# Tuning a minibinder against 4-hydroxybenzoyl-CoA thioesterase

Target, a 4-hydroxybenzoyl-CoA thioesterase from Actinomycetes: MTVDPRSLTRADFPEMQRVTTRWADNDMYGHLNNAVYYELFDSVLNAWLIRETGTDETTTSTLGVVAESSCRFYAELAYPHPVDVGVRVERVGTKSVTFAFGLFADGSDDIAAHGLWAQVYIDRAGRHSVPIPDDVRAVVERTLAAQP

Starting minibinder, 94 residues: SGDYEMRFFRMEGADGDDDDDFSREGIRESMLRHFREVLEEASASEEYQVRQLFQYALRFVDYYQRKGLLDADQAAELKRELQAILDDWLRRNR

Computed backbone of the complex, before any changes:
Amino acid sequence: MTVDPRSLTRADFPEMQRVTTRWADNDMYGHLNNAVYYELFDSVLNAWLIRETGTDETTTSTLGVVAESSCRFYAELAYPHPVDVGVRVERVGTKSVTFAFGLFADGSDDIAAHGLWAQVYIDRAGRHSVPIPDDVRAVVERTLAAQP
Amino acid sequence: SGDYEMRFFRMEGADGDDDDDFSREGIRESMLRHFREVLEEASASEEYQVRQLFQYALRFVDYYQRKGLLDADQAAELKRELQAILDDWLRRNR
Repeated sequence: MTVDPRSLTRADFPEMQRVTTRWADNDMYGHLNNAVYYELFDSVLNAWLIRETGTDETTTSTLGVVAESSCRFYAELAYPHPVDVGVRVERVGTKSVTFAFGLFADGSDDIAAHGLWAQVYIDRAGRHSVPIPDDVRAVVERTLAAQP
Repeated sequence: SGDYEMRFFRMEGADGDDDDDFSREGIRESMLRHFREVLEEASASEEYQVRQLFQYALRFVDYYQRKGLLDADQAAELKRELQAILDDWLRRNR
């Protein structure tokens, strides 16, 4: 079960999105600012879930909220090169899902960064944890079952 | 250069059967505790990484505000508290 993230390839990520980078994404050292990685993870994950469920959480009583986030960095990414962001499901609990992100520079099959993103589902009004919504659960369980 | 890991954030819930605390105070306490913990592990030579973690922490405050879990005043206060932790670390490692 424990796989060295550096050994992951594009094929290990069932969802892959190409993201263009912008001049402002680089820090003063010419590499993607670390805060950009958060924005990529959040944006790619939400775009994928909206597409697969047909539901935008802004209109629902349940929120997916990050409870833990980290990233391992292996190679530099930078504007003006596009980045391919892979999404993988690592674990499905009753109230939480752990996602993994793989970042690949255009033209490279070597993983440049590996993000972990544990998301808990809560009631919007009451703020207590709730079971994963059925539509989300169907997506993540199906994805996990089909993954290499 | 070489591989490295940044631990951006970890929510802390009660042990055992309790859920994570996503109340305003729970979010505040988890963010401040995590940021203090990571800074306590950082050496004086890691100022760049510490400043990057601070910027990431500010993004999580904005994230929780966007989710409606913090209002604008709560977000601003938490950012000031995070800034104070950074300022103290910088002073101690001067």

The site centred on an exposed target strand running through V65 to F73. The binder's first strand paired with it through backbone hydrogen bonds, while the binder's second helix lay against target A35, Y38 and D42. Binder loops covered a hydrophobic patch formed by target V65, V120 and I122.

All structures and binding outcomes here were computed, not measured. Each round made one mutation in the template, meaning the best design up to that point.

## Round 1: Y63Q

All told, the Y63Q variant was predicted to bind much like the starting design. On the binder's second helix, Y63 had touched target Y38, D42, V65 and V66 and hydrogen-bonded to the V66 backbone. Glutamine kept the Y38 contact and hydrogen-bonded to D42, but lost both valines. New polar contacts, including a salt bridge from binder R10 to target E68, may have offset the loss. The template was unchanged.

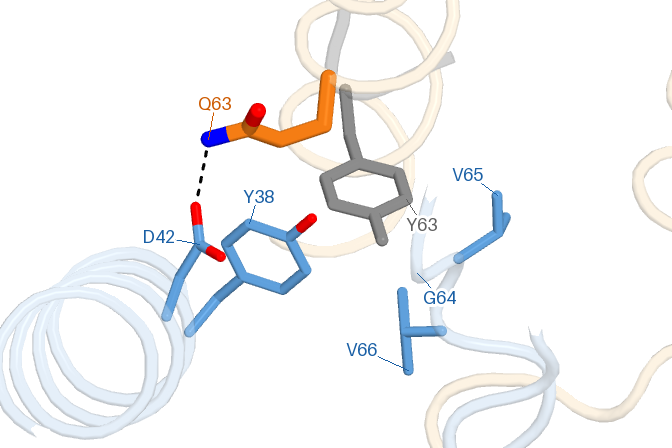
Y63Q, with the old side chain in gray, the new one in orange, and target Y38, D42, V65 and V66 in blue. These views use one predicted model apiece and draw its polar contacts as dashes; a bond that most other predictions lack is treated as absent in the text.

## Round 2: D3V

With D3V, modelled binding came out about equal to the template's, and the mutation was set aside. In the binder's N-terminal loop, D3 had formed a salt bridge with target R6 and rested against target Y74. Valine kept only the Y74 contact, suggesting that the bridge mattered little, as is common for charge pairs exposed to water.

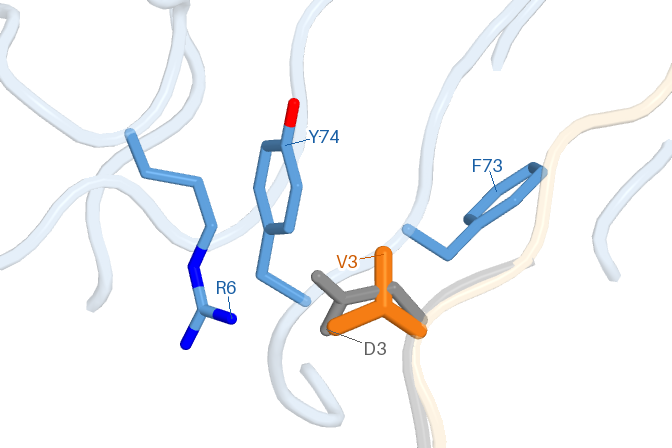
D3V beside target R6, F73 and Y74.

## Round 3: F9L

Following F9L, affinity was expected to increase. On the binder's first strand, F9 had contacted target A67 and shared a backbone hydrogen bond with target S69. Leucine preserved both interactions and also reached target V66, although binder R10 lost its packing against target E68. A smaller, branched side chain may have fitted this hydrophobic stretch better than a flat ring. F9L entered the template.

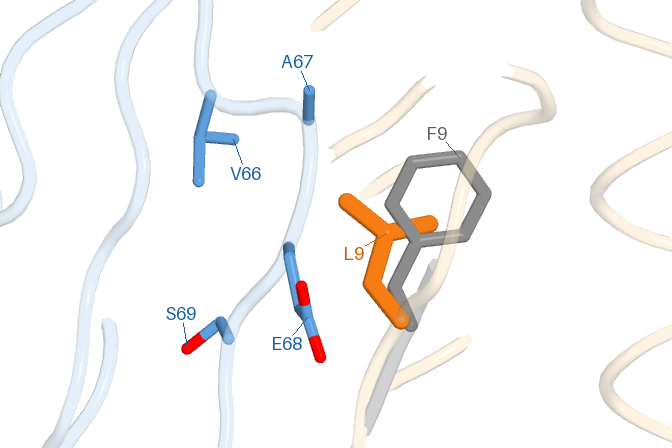
F9L along target V66, A67, E68 and S69.

## Round 4: M11Y

Overall, the M11Y variant was computed to bind about as well as the template. In the loop just after the binder's first strand, methionine and tyrosine each leaned on target A67 and made a backbone hydrogen bond with it. The ring found no additional partner, and M11 stayed.

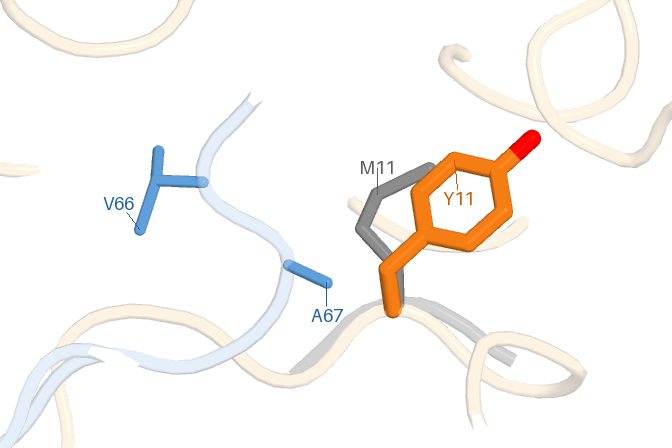
M11Y next to target V66 and A67.

## Round 5: Y4M

With Y4M, predicted binding came out roughly level. In the template, Y4 of the binder's first strand lay against target F73 and hydrogen-bonded to target N34. Methionine gave up both interactions but retained the backbone pairing with F73, which may have been the more important part. The template kept Y4.

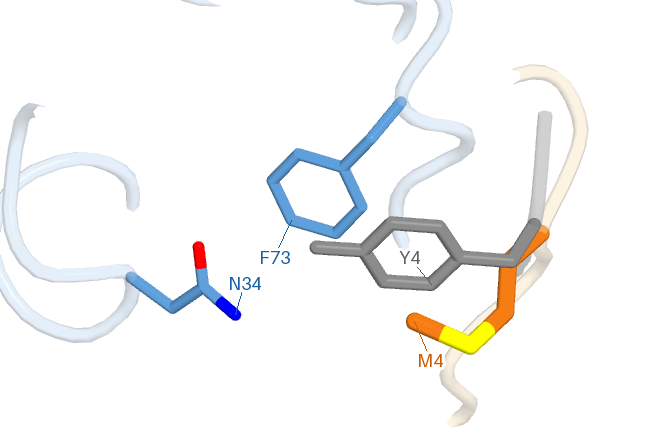
Y4M with target N34 and F73.

## Round 6: Y56R

In the case of Y56R, affinity was predicted to decrease. From the binder's second helix, Y56 had nestled against target N34, A35 and Y38 and hydrogen-bonded to the N34 backbone. Arginine held no lasting contact with the target. Binder F8 gained contacts with target Y37 and Y38, but binder M6 and F60 lost target F73 and V66, respectively. This surface probably suited a broad aromatic ring better than a flexible, charged chain, and Y56 was retained.

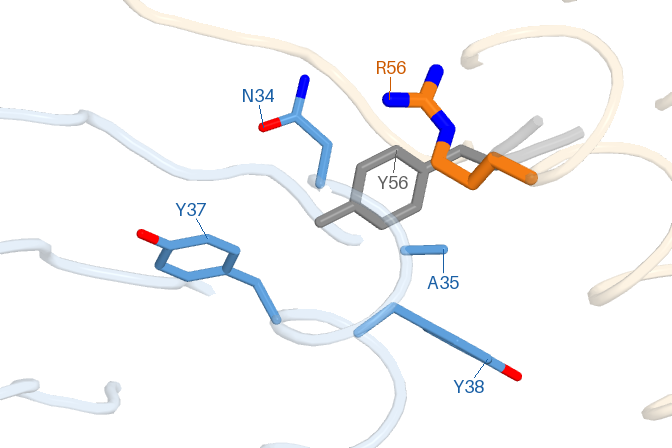
Y56R facing target N34, A35, Y37 and Y38.

## Round 7: F60I

On balance, the F60I variant was modelled as binding the target more strongly. F60, one turn along the binder's helix from Y56, had touched target Y38 and V66, whereas isoleucine touched only Y38. Its own contacts therefore did not explain the gain.

Nearby, binder Y56 stopped resting on target N34 and settled against target S69 with a new hydrogen bond. The smaller residue may have given its neighbour room to sit more favorably. F60I joined F9L in the template.

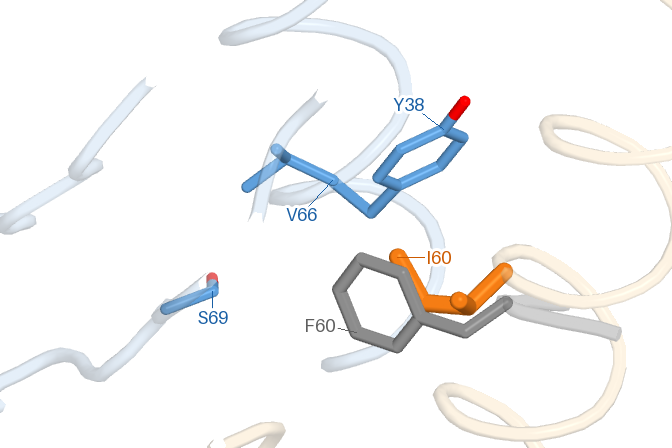
F60I near target Y38, V66 and S69.

## Round 8: R10K

With R10K, computed binding was about the same as the template's. At this position on the binder's first strand, both arginine and lysine formed a salt bridge with target E68, so either positive group appeared to serve. R10 remained.

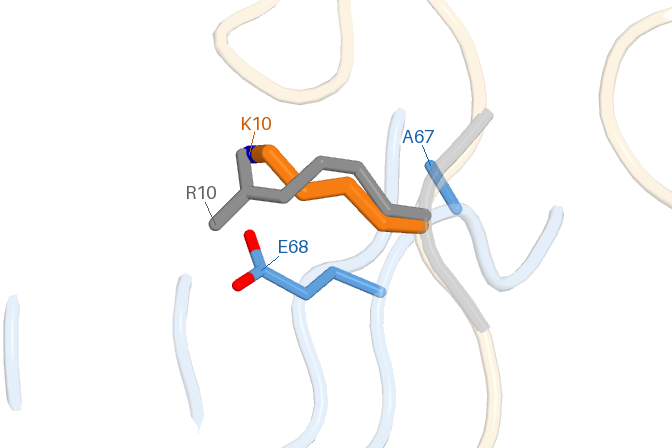
R10K alongside target A67 and E68.

## Round 9: D20V

After D20V, affinity was expected to rise. D20, in a binder loop, had only grazed target R127, H128 and S129, and valine was just as loosely associated with target V120, R127 and S129. These faint contacts offered no clear explanation.

Elsewhere, binder L9 and R10 gained packing against target E68, and binder D17 hydrogen-bonded to the backbone of target T94. Removing a charge from an aspartate-rich loop may have let it settle differently. D20V was carried forward with F9L/F60I.

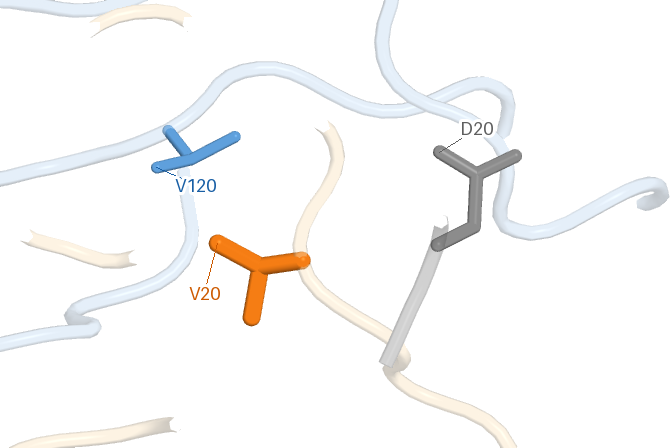
D20V near target V120, with the old binder laid onto the new pose.

## Round 10: L9R

All told, the L9R variant was predicted to bind far more weakly. Binder L9 had lain across target V66, A67 and E68 while its backbone bonded to target S69. Arginine kept only the E68 contact, and neighbouring binder F8 lost its packing against target N34, S69 and S70. A charged group is costly to bury, and placing one at this hydrophobic spot probably disturbed the local strand pairing. The template kept L9.

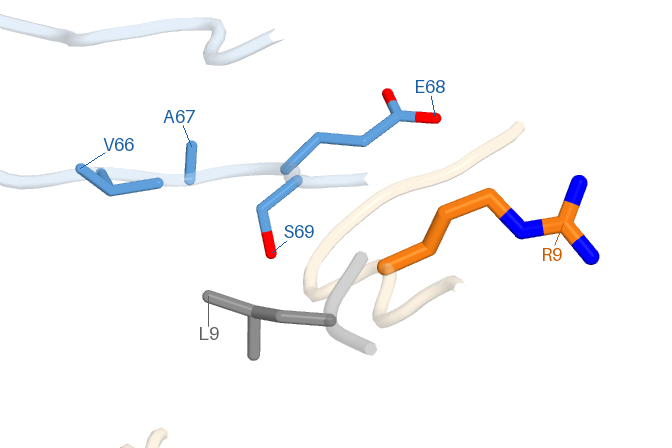
L9R opposite target V66, A67, E68 and S69.

## Round 11: F22W

With F22W, modelled binding came out close to the template's. From a binder loop, F22 had covered target V65, A67, V120 and I122, with its backbone bonded to target R127. Tryptophan kept all of these except V120. The patch seemed to accommodate the larger ring without rewarding it, and F22 stayed.

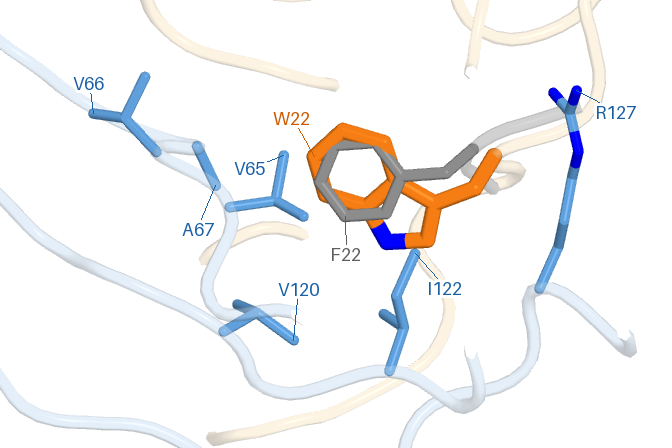
F22W among target V65, A67, V120, I122 and R127.

## Round 12: Y4R

Given Y4R, affinity was expected to stay put. Like methionine before it, arginine lost the tyrosine's packing against target F73 but preserved the backbone hydrogen bond. This end of the binder strand thus tolerated a charge that position 9 had not, perhaps because it relied mainly on its backbone. The mutation was not adopted.

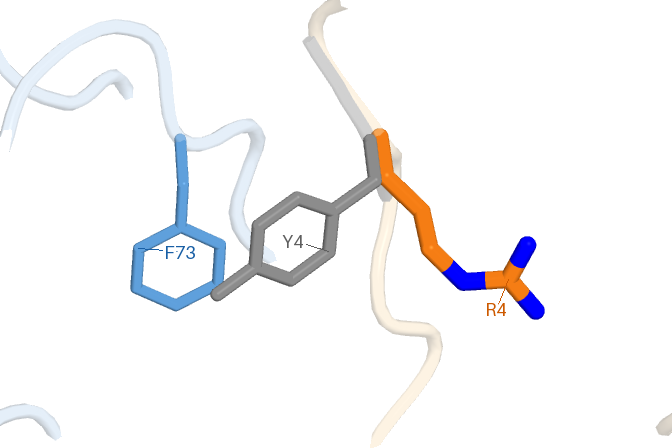
Y4R beside target F73.

## Round 13: D3N

Taken as a whole, the D3N variant bound much like the template in the prediction. Asparagine traded the binder loop's salt bridge to target R6 for a hydrogen bond to target R72, and still touched target Y74. Binder G2 gained a backbone bond with Y74, while some packing elsewhere lapsed, including that of binder Y48 with target D27. Gains and losses may have cancelled, and D3 remained.

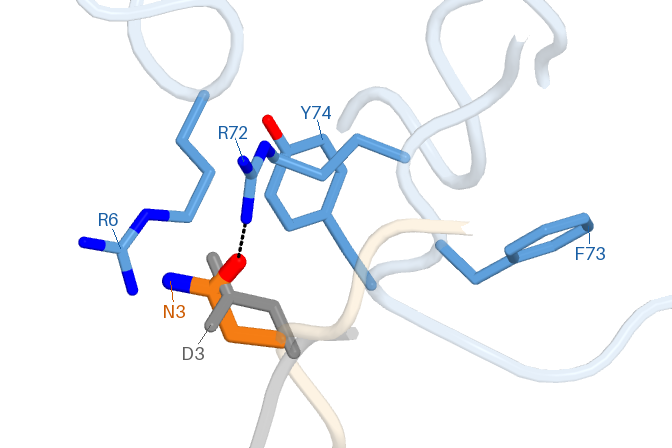
D3N with target R6, R72, F73 and Y74.

## Round 14: E5D

With E5D, predicted binding came out about even. On the binder's first strand, the shorter aspartate still lay against target R72 and formed the same salt bridge as glutamate. The long arginine could presumably absorb the difference in reach. The template kept E5.

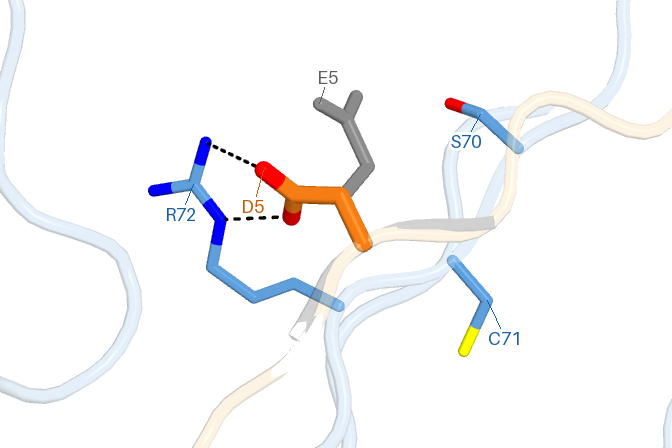
E5D along target S70, C71 and R72.

## Round 15: D3E

Following D3E, affinity was computed to hold roughly steady. Glutamate lengthened this binder loop side chain by one carbon while preserving the salt bridge to target R6 and the contact with target Y74. The extra reach brought no new partner, and the template was left as it was.

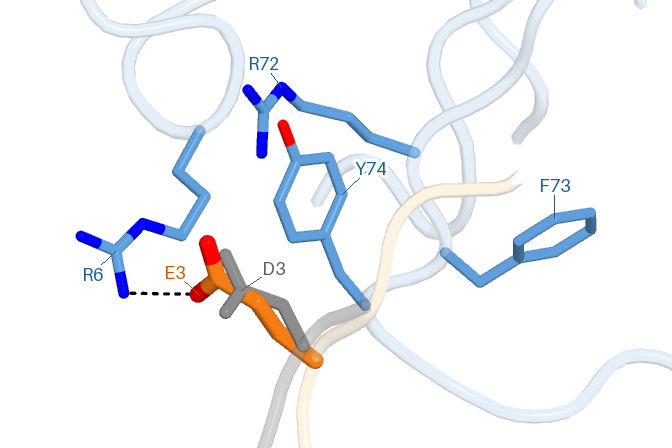
D3E near target R6, R72, F73 and Y74.

## What the target wants from a binder

The best design carried F9L/D20V/F60I. It was predicted to bind far more strongly than the starting design, and its interface was modelled with confidence.

Final sequence: SGDYEMRFLRMEGADGDDDVDFSREGIRESMLRHFREVLEEASASEEYQVRQLFQYALRIVDYYQRKGLLDADQAAELKRELQAILDDWLRRNR

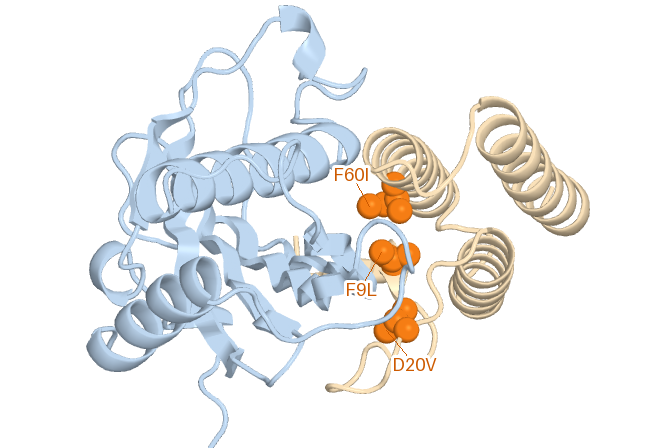
The whole final complex, with the target in pale blue, the binder in pale orange and the F9L/D20V/F60I side chains as orange spheres.

The predictions favored a binder strand paired with target A67 to F73, supported by a helix against target Y38. At binder position 9, they preferred aliphatic leucine to phenylalanine. On the binder helix, they favored aromatic tyrosine at 56 beside compact isoleucine at 60. At binder loop position 20, uncharged valine outranked aspartate, possibly through an indirect effect.

Either aromatic ring tried at binder position 22 served to cover the patch around target V65 and I122. Binder positions 5 and 10 accepted swaps that kept their charges complementary to target R72 and E68, though neither charge was ever removed. Binder positions 3, 4, 11 and even the well-connected 63 tolerated the substitutions tried. Binder M6, F8, R59, Y64 and K67 also lined the interface, but their preferences went untested.

The change to avoid, according to the predictions, was arginine at binder position 56 and above all at 9, where close, uncharged packing appeared to support the interface.